# Changes to an antibody Fv against Cas2

The target was the CRISPR-associated endoribonuclease Cas2 from Thermoprotei: MVKIIVVFDVLEEYREVRDELRRYLKDRGGFFRQYSVYEVDLPEREVSSFLRGIHRIIRKGAGRVEVLFPCSRCYSGIVEFDTYDSFSESVL

The starting Fv was: VH: QVQLQETGGGLVQPGGSMKISCVTSGFSFGISLISWVRQSPGKGLEWVAEIRTFSNVSTTYYAPSVKGRFTVSRDDSQNMVYLQMNNLRAEDTGIYYCAQENFELWAFAYWGQGTTVTVSS VL: DIVLTQTPLTLPVSPGQRATISCRASQSLNEEQAEFFNWYQQKPGQPPKLLVHAASNLASGVPARFSGSGSGTDFTLTIHPVEPEDFATYYCQQLGSDSSTFGGGTKLEIK

The predicted pose of the binder on its target:
């Protein structure tokens, strides 16, 4: 299995392309990390066709997609700062 | 900036073995699609083998004509790809290129200069 | 595996004329597969050079006298007008999911 992180940004006038990309990622077992960031795990033999599919979708609009292939050490070293709970509490 | 250079070709007898190398630079070696393509006067270009690497996961693919006789491998510490050729036949004679697939074009955009392998008695 | 058959094997033309090189796939390529259909030029003593990718897109620096087209089983590379520097061997290629296939080549020769 190859771990893949997909980061994308698509101009609002092409929101249908963004929605197609999101659906494409979800159909392949992608799960939401944060807005415009998805994580997907695929067998190696599927990765080339996966990248070809991303390219086919994004070329219909105007945007950018970055695809990361972190090693296990790099992935386990991701540092998160999550303040959503702090914001919800402060609204109180 | 992407550069590939083959080394290690030469003369070998039928049934013999040879290992050729591809030194790579100018791209992330940990994320790469590198193929071996050979060329002979009678056959033109023939894709031989590929190693695909996505981070620490590599998979290899082979043409039917070489499957079971050839093995592609890599050395991350030296940015090298190897082709081990066993049980060589006269039809394996040719110029061997290493080539990198470009993710933007989905084509072999970068090629080495080639190394010659001659299988002859 | 997909087999690519190029015709003709040799193509004599005079500078200024049109050259048309054909590549036929052994089975019909859908739109996705055609995005991975490429053409290369090779001059003696040099490695191949990418000319066309995705069946019809010119690679960077390739003159507009080159054009690629085709779908299904039939693909063509056209050179019009042929210039003296275009005399070389041309190869078609299809990049598969677990393999790659080249055509047999077409040598463009001065008539």
């Amino acid at each position: 299995m190859v771990k893949i992180i997909v980061v994308f940004d698509v101009l609002e006038e092409y929101r249908e392309v963004r929605d197609e990309l999101r659906r494409y990622l979800k159909d392949r077992g992608g799960f939401f990390r944060q807005y415009s960031v998805y994580e997907v795990d695929l067998p190696e033999r599927e990765v080339s066709s996966f990248l070809r599919g991303i390219h086919r979708i994004i070329r219909k609009g105007a945007g950018r997609v970055e695809v990361l292939f972190p090693c296990s050490r790099c992935y386990s070293g991701i540092v998160e700062f999550d303040t959503y709970d702090s914001f919800s509490e402060s609204v109180l | 900036q992407v550069q590939l250079q083959e080394t290690g070709g030469g003369l070998v007898q039928p049934g013999g073995s040879m290992k050729i190398s591809c030194v790579t630079s100018g791209f992330s070696f940990g994320i790469s699609l590198i193929s071996w393509v050979r060329q002979s006067p009678g056959k033109g270009l023939e894709w031989v083998a590929e190693i695909r690497t996505f981070s620490n996961v590599s998979t290899t693919y082979y043409a039917p004509s070489v499957k079971g006789r050839f093995t592609v491998s890599r050395d991350d510490s030296q940015n090298m790809v190897y082709l081990q050729m066993n049980n060589l036949r006269a039809e394996d004679t040719g110029i061997y290129y290493c080539a990198q697939e470009n993710f933007e074009l989905w084509a072999f955009a970068y090629w080495g200069q080639g190394t010659t392998v001659t299988v002859s008695s | 595996d997909i087999v690519l058959t190029q015709t003709p094997l040799t193509l004599p033309v005079s500078p200024g004329q049109r050259a048309t090189i054909s590549c036929r796939a052994s089975q019909s390529l859908n739109e996705e597969q055609a995005e991975f259909f490429n053409w290369y030029q090779q001059k003696p003593g040099q490695p191949p050079k990418l000319l066309v990718h995705a069946a019809s897109n010119l690679a960077s620096g390739v003159p507009a006298r080159f054009s690629g087209s085709g779908s299904g089983t039939d693909f063509t590379l056209t050179i019009h007008p042929v210039e003296p520097e275009d005399f070389a061997t041309y190869y078609c290629q299809q990049l598969g999911s677990d393999s790659s296939t080249f055509g047999g080549g077409t040598k463009l020769e001065i008539k």

The Fv began on a hydrophobic patch of Cas2 (V2, V47, L51 and F69), with acidic E44 and the basic helix residues R52 and R56 alongside. Binder residues are marked VH or VL, unmarked residues belong to the target, and numbering is sequential along each chain. All structures and binding outcomes were computed by a predictive model, not measured.

## VH N56D and VL S97P

With VH N to D at position 56 and VL S to P at position 97, predicted binding improved. VH D56 packed against C71, which the asparagine had only grazed, and hydrogen-bonded to the backbone and side chain of S72. VL P97 just reached R45. Elsewhere, VH R52 gained a salt bridge to E44, while VH E101 lost its bridge to target R52. The S72 bonds plausibly helped, and both changes entered the running best.

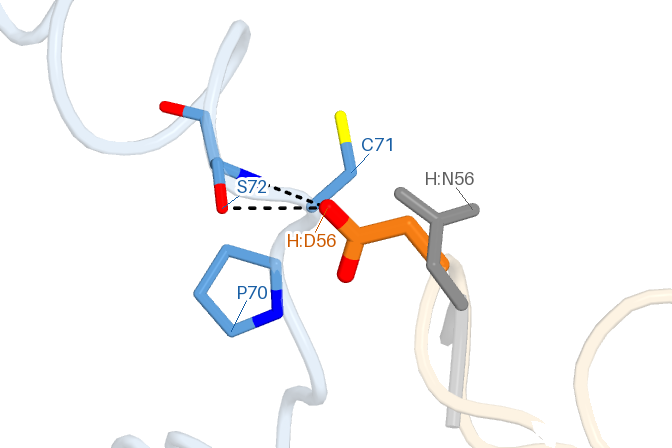
VH N56D beside P70, C71 and S72, with the old side chain gray, the new one orange and target residues blue. In every panel, a dashed line is a polar contact in that particular model; the description keeps to bonds found in a majority of the models.

## VH F103I and VL E35S

For binding, VH F to I at position 103 with VL E to S at position 35 was predicted to be detrimental. VH I103 still lay against L51. VL S35 hydrogen-bonded to target R52 but gave up the salt bridges to it and R56, suggesting that this basic patch preferred an acid. Neither change was kept.

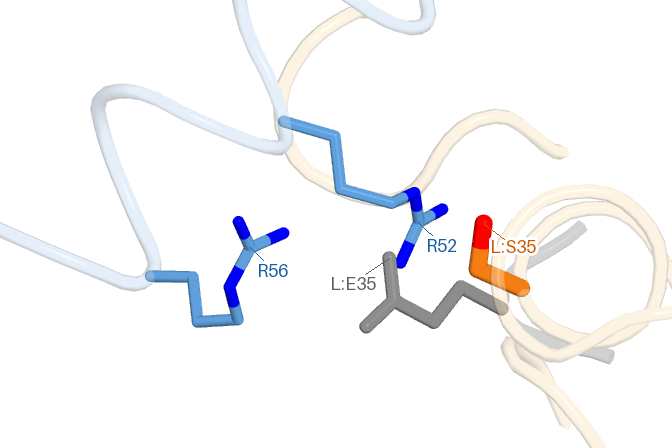
VL E35S with target R52 and R56.

## VH F54Y and VH L105Y

The mutant with VH F to Y at position 54 and VH L to Y at position 105 showed essentially no change in computed affinity. VH Y54 covered V2, E44, V47 and F69 as phenylalanine had. VH 105 bonded to target R52 through its backbone, which tyrosine preserved. The running best stood.

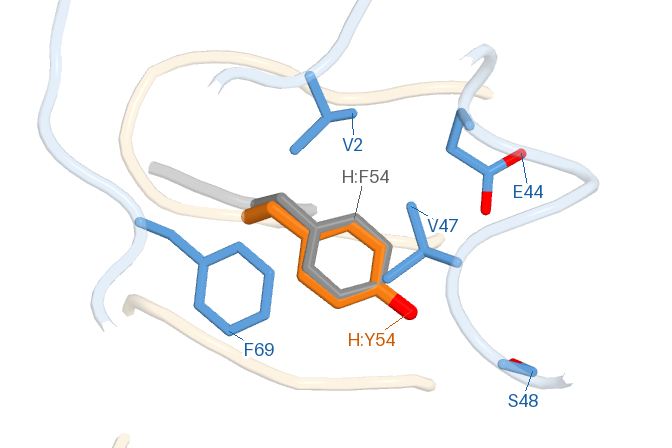
VH F54Y among V2, E44, V47, S48 and F69.

## VH F54H and VH W106Y

I called VH F to H at position 54 with VH W to Y at position 106 a heavy loser for predicted binding. The model could not place this mutant reliably. VH F54 had covered the patch around V47, and VH W106 had spanned S48, L51 and R52, so smaller, more polar rings probably suited these surfaces poorly.

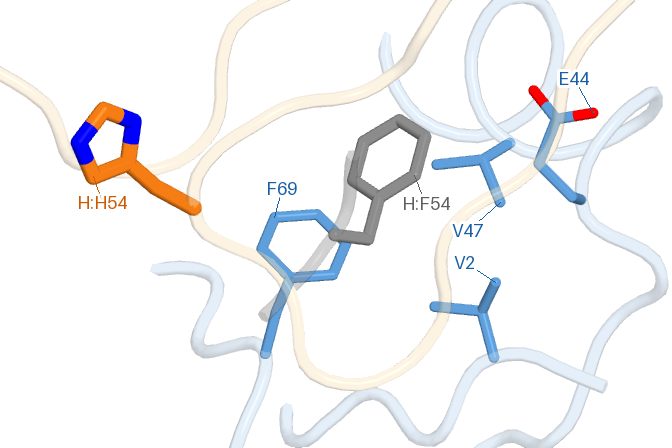
VH F54H laid onto the earlier pose, with V2, E44, V47 and F69.

## VH S55R and VL E32Q

Given VH S to R at position 55 and VL E to Q at position 32, affinity was expected to decrease sharply. No dependable complex emerged. VH S55 had hydrogen-bonded to the backbone of F69 and C71, a close approach that arginine might not fit. VL E32 had bonded to S49.

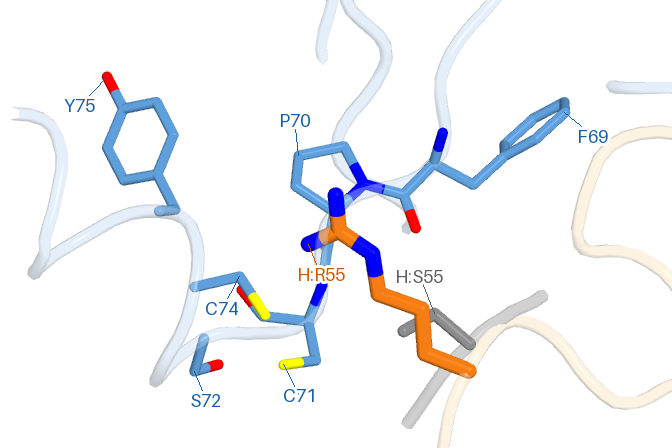
VH S55R laid onto the earlier pose, with F69, P70, C71, S72, C74 and Y75.

## VH D56S and VL E35T

Modelled binding worsened greatly with VH D to S at position 56 and VL E to T at position 35. The Fv's placement became uncertain. Two carboxylates had gone, one serving S72 and the other target R52 and R56, and short neutral hydroxyls may have been inadequate substitutes.

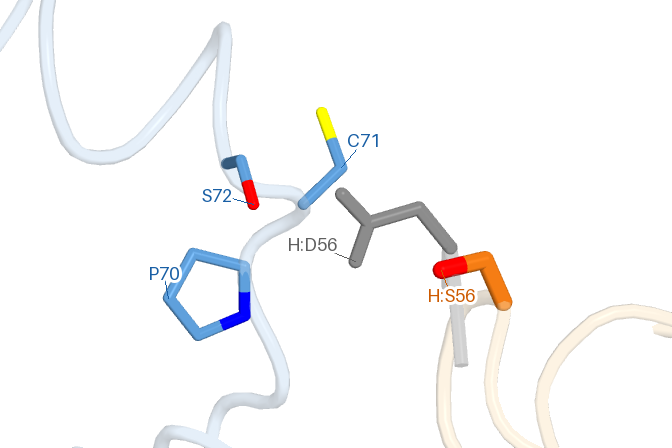
VH D56S beside P70, C71 and S72.

## VH I31G and VH S55W

For predicted binding, VH I to G at position 31 with VH S to W at position 55 was strongly detrimental. Both original residues had rested on F69, and the mutant found no convincing position. Glycine removed a hydrophobic side chain, while tryptophan may have crowded the target backbone.

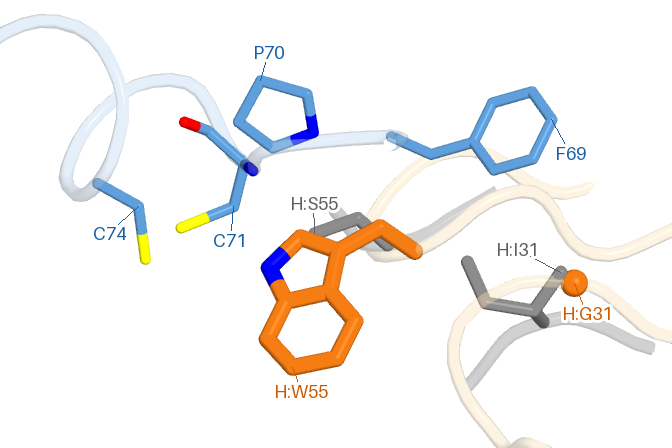
VH S55W and VH I31G near F69, P70, C71 and C74.

## VH D56Y and VH L105Q

The mutant with VH D to Y at position 56 and VH L to Q at position 105 showed a large loss in computed affinity. Its contacts were too uncertain to read. VH 105 had already tolerated tyrosine, so I suspected the replacement of the compact aspartate at S72.

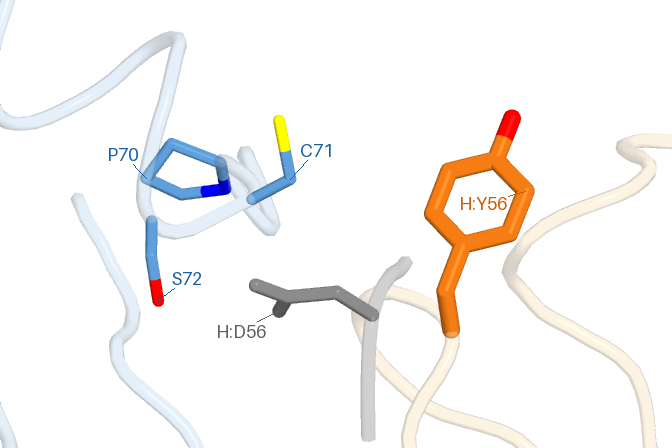
VH D56Y beside P70, C71 and S72.

## VH L33F and VL F36Q

I judged VH L to F at position 33 with VL F to Q at position 36 a loser for modelled binding. VH 33 still only brushed S48. VL Q36 left S48 but stayed on target R52 and added a hydrogen bond to it. VH F103 came off L51 and VH L105 lost its backbone bond, so the cost may have been indirect.

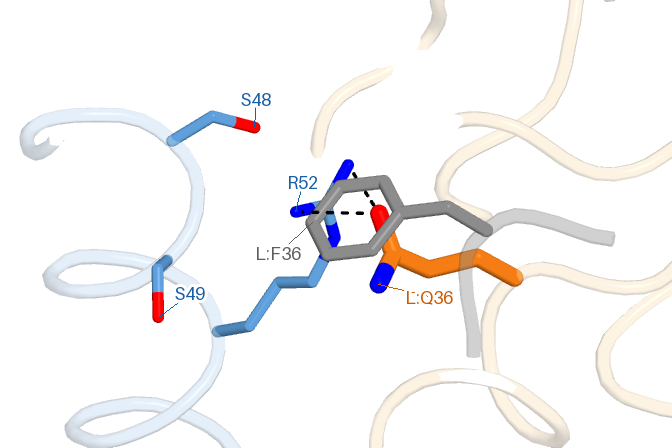
VL F36Q with target S48, S49 and R52.

## VH T59V and VH L105G

After VH T to V at position 59 and VH L to G at position 105, affinity was expected to decrease. VH V59 still met E44, but VH R52 and VH Y61 lost their packing there, and the salt bridge broke. VH G105 no longer held target R52, perhaps because glycine loosened the loop.

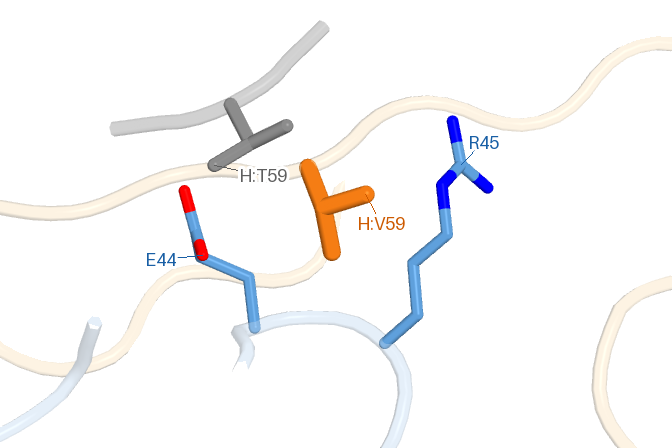
VH T59V near E44 and R45.

## VH G30N and VL F36T

Predicted binding improved with VH G to N at position 30 and VL F to T at position 36. VH 30 made no lasting contact before or after, and VL T36 kept target R52 while leaving S48. The backbone bonds from VH L105 and VL E35 to target R52 disappeared, as did the bond from VL E32 to S49. The contacts did not explain the gain. This mutant became the running best.

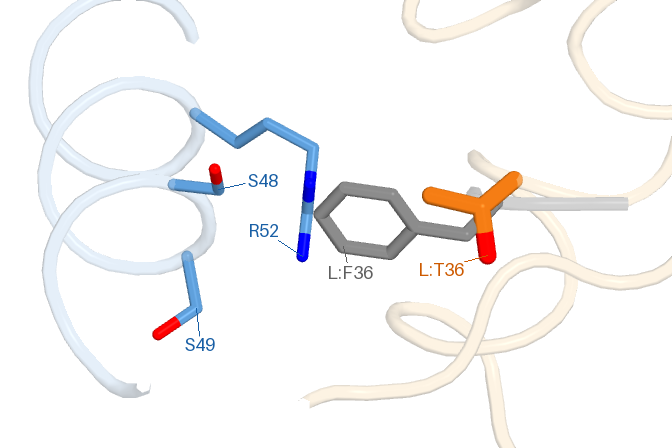
VL F36T with target S48, S49 and R52.

## VH F54Y and VH W106M

For binding, VH F to Y at position 54 with VH W to M at position 106 was computed to be highly detrimental. VH Y54 kept the same partners, but VH M106 lost S48 and L51, retaining only target R52. The Fv shifted, and VL E35 lost its bridge to R56. With tyrosine tolerated earlier, the missing broad indole ring seemed the likelier cause.

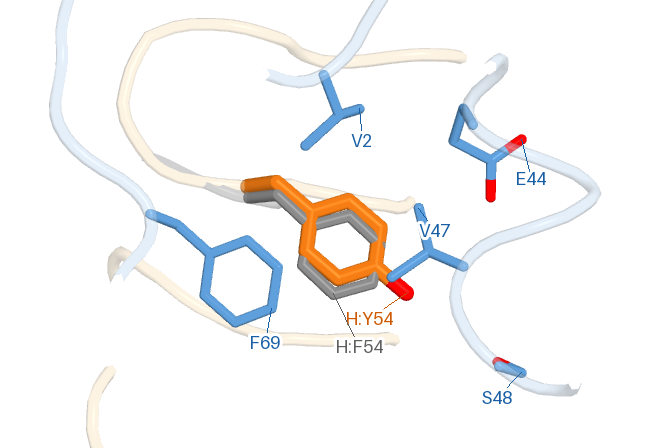
VH F54Y among V2, E44, V47, S48 and F69.

## VH F54Y and VH S58V

The mutant with VH F to Y at position 54 and VH S to V at position 58 showed a gain in predicted affinity. The ring again covered V2, E44, V47 and F69, and VH 58 had no consistent partner as either residue. Contacts offered no explanation, though valine may have steadied CDR-H2. Both changes joined the running best.

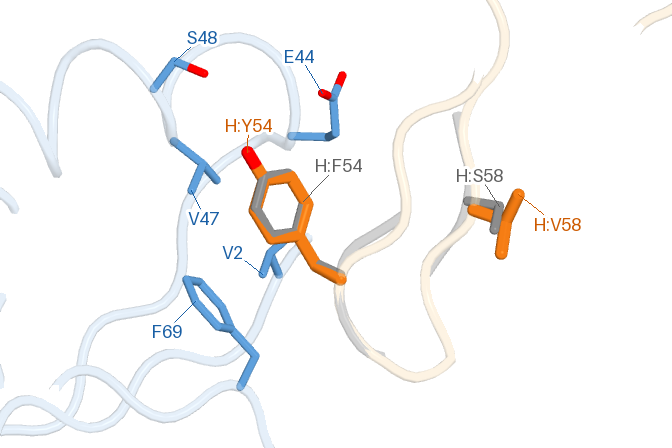
VH F54Y and VH S58V with V2, E44, V47, S48 and F69.

## VH L33P and VH F103L

I rated VH L to P at position 33 with VH F to L at position 103 a severe loser for predicted binding. No trustworthy arrangement was found. Proline may have distorted CDR-H1 near S48, or leucine may have covered L51 less well than the ring had.

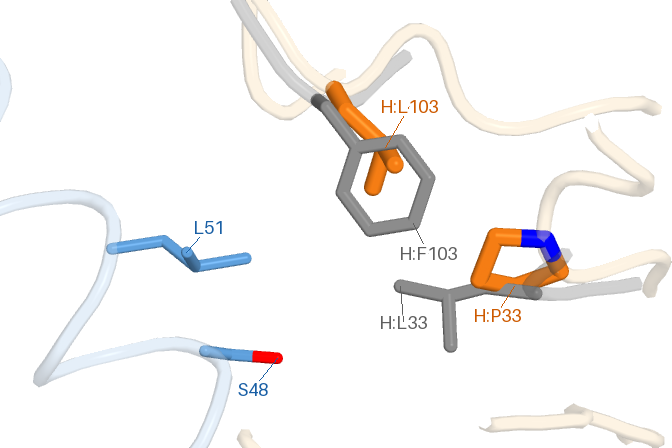
VH F103L and VH L33P near S48 and L51.

## VH R52I and VH D56T

Given VH R to I at position 52 and VH D to T at position 56, affinity was expected to fall steeply. The complex was poorly defined. Isoleucine could not form the salt bridge to E44, and threonine lacked the carboxylate that had engaged S72. Either loss could have been responsible.

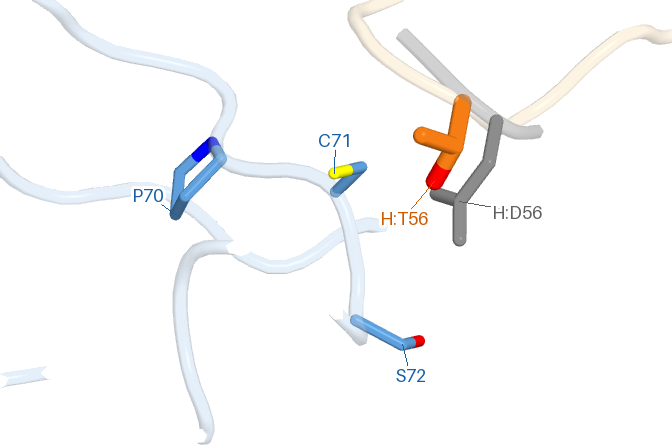
VH D56T laid onto the earlier pose, with P70, C71 and S72.

## VH Y54T and VH V57I

Computed binding worsened greatly with VH Y to T at position 54 and VH V to I at position 57. The model settled on no reliable placement. VH V57 had touched only V2, whereas VH Y54 had spanned V2, E44, V47 and F69, probably too wide a surface for threonine.

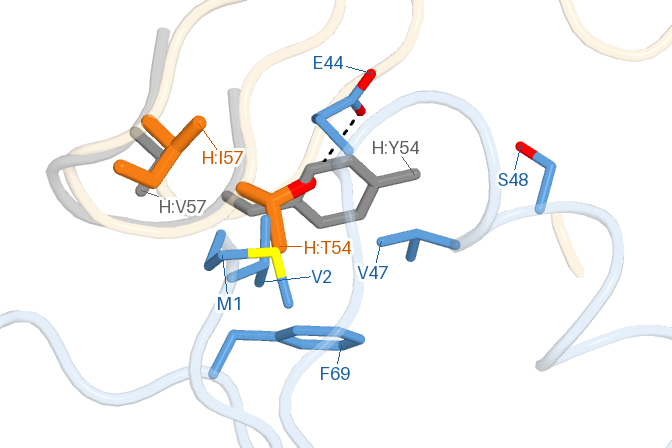
VH Y54T and VH V57I with M1, V2, E44, V47, S48 and F69.

## VH V57I and VH F103E

For modelled binding, VH V to I at position 57 with VH F to E at position 103 was very detrimental. The Fv moved, and VH I57 reached E44 and F69 as well as V2. VH E103 traded L51 packing for a backbone hydrogen bond to H55. VH I31 left F69, and VH R52 swapped E44 for S48. A charge beside hydrophobic L51 plausibly drove the rearrangement.

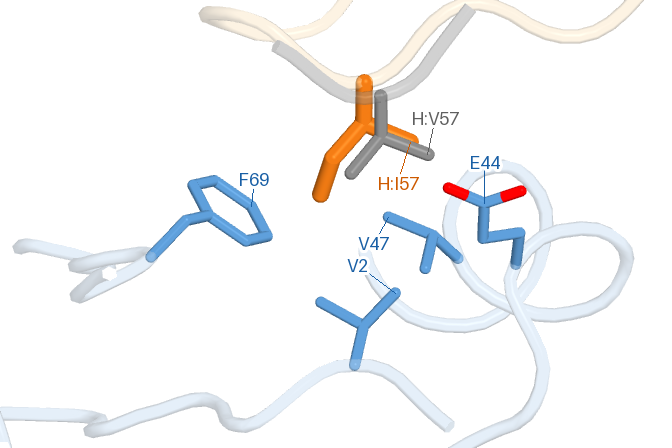
VH V57I with V2, E44, V47 and F69, the old binder laid onto the new pose.

## The final design and what Cas2 wanted

The best design had far better predicted binding than the start. It carried VH N30, Y54, D56 and V58, and VL T36 and P97.

Final sequence: VH: QVQLQETGGGLVQPGGSMKISCVTSGFSFNISLISWVRQSPGKGLEWVAEIRTYSDVVTTYYAPSVKGRFTVSRDDSQNMVYLQMNNLRAEDTGIYYCAQENFELWAFAYWGQGTTVTVSS VL: DIVLTQTPLTLPVSPGQRATISCRASQSLNEEQAETFNWYQQKPGQPPKLLVHAASNLASGVPARFSGSGSGTDFTLTIHPVEPEDFATYYCQQLGPDSSTFGGGTKLEIK

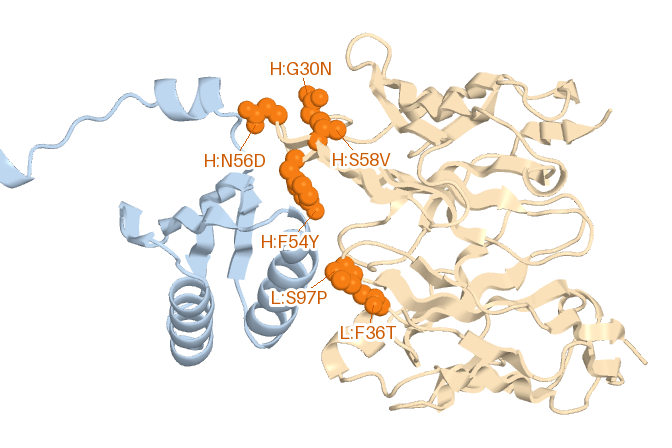
The final complex, with Cas2 pale blue, the Fv pale orange and side chains that differ from the start as orange spheres.

Because changes came in pairs, single-position preferences remained inferences. The predictions favored aromatics on the hydrophobic surface: F or Y at VH 54 over V2, V47 and F69, F at VH 103 on L51, and W at VH 106 across S48, L51 and R52. Along the F69 to S72 stretch, they favored hydrophobic VH I31, small VH S55 and hydrogen-bonding VH D56. They also favored opposite charges, with VH R52 facing E44 and VL E35 facing target R52 and R56. They argued against shrinking those aromatics, putting a charge at VH 103, enlarging VH S55, replacing VH D56 or neutralizing those salt bridges.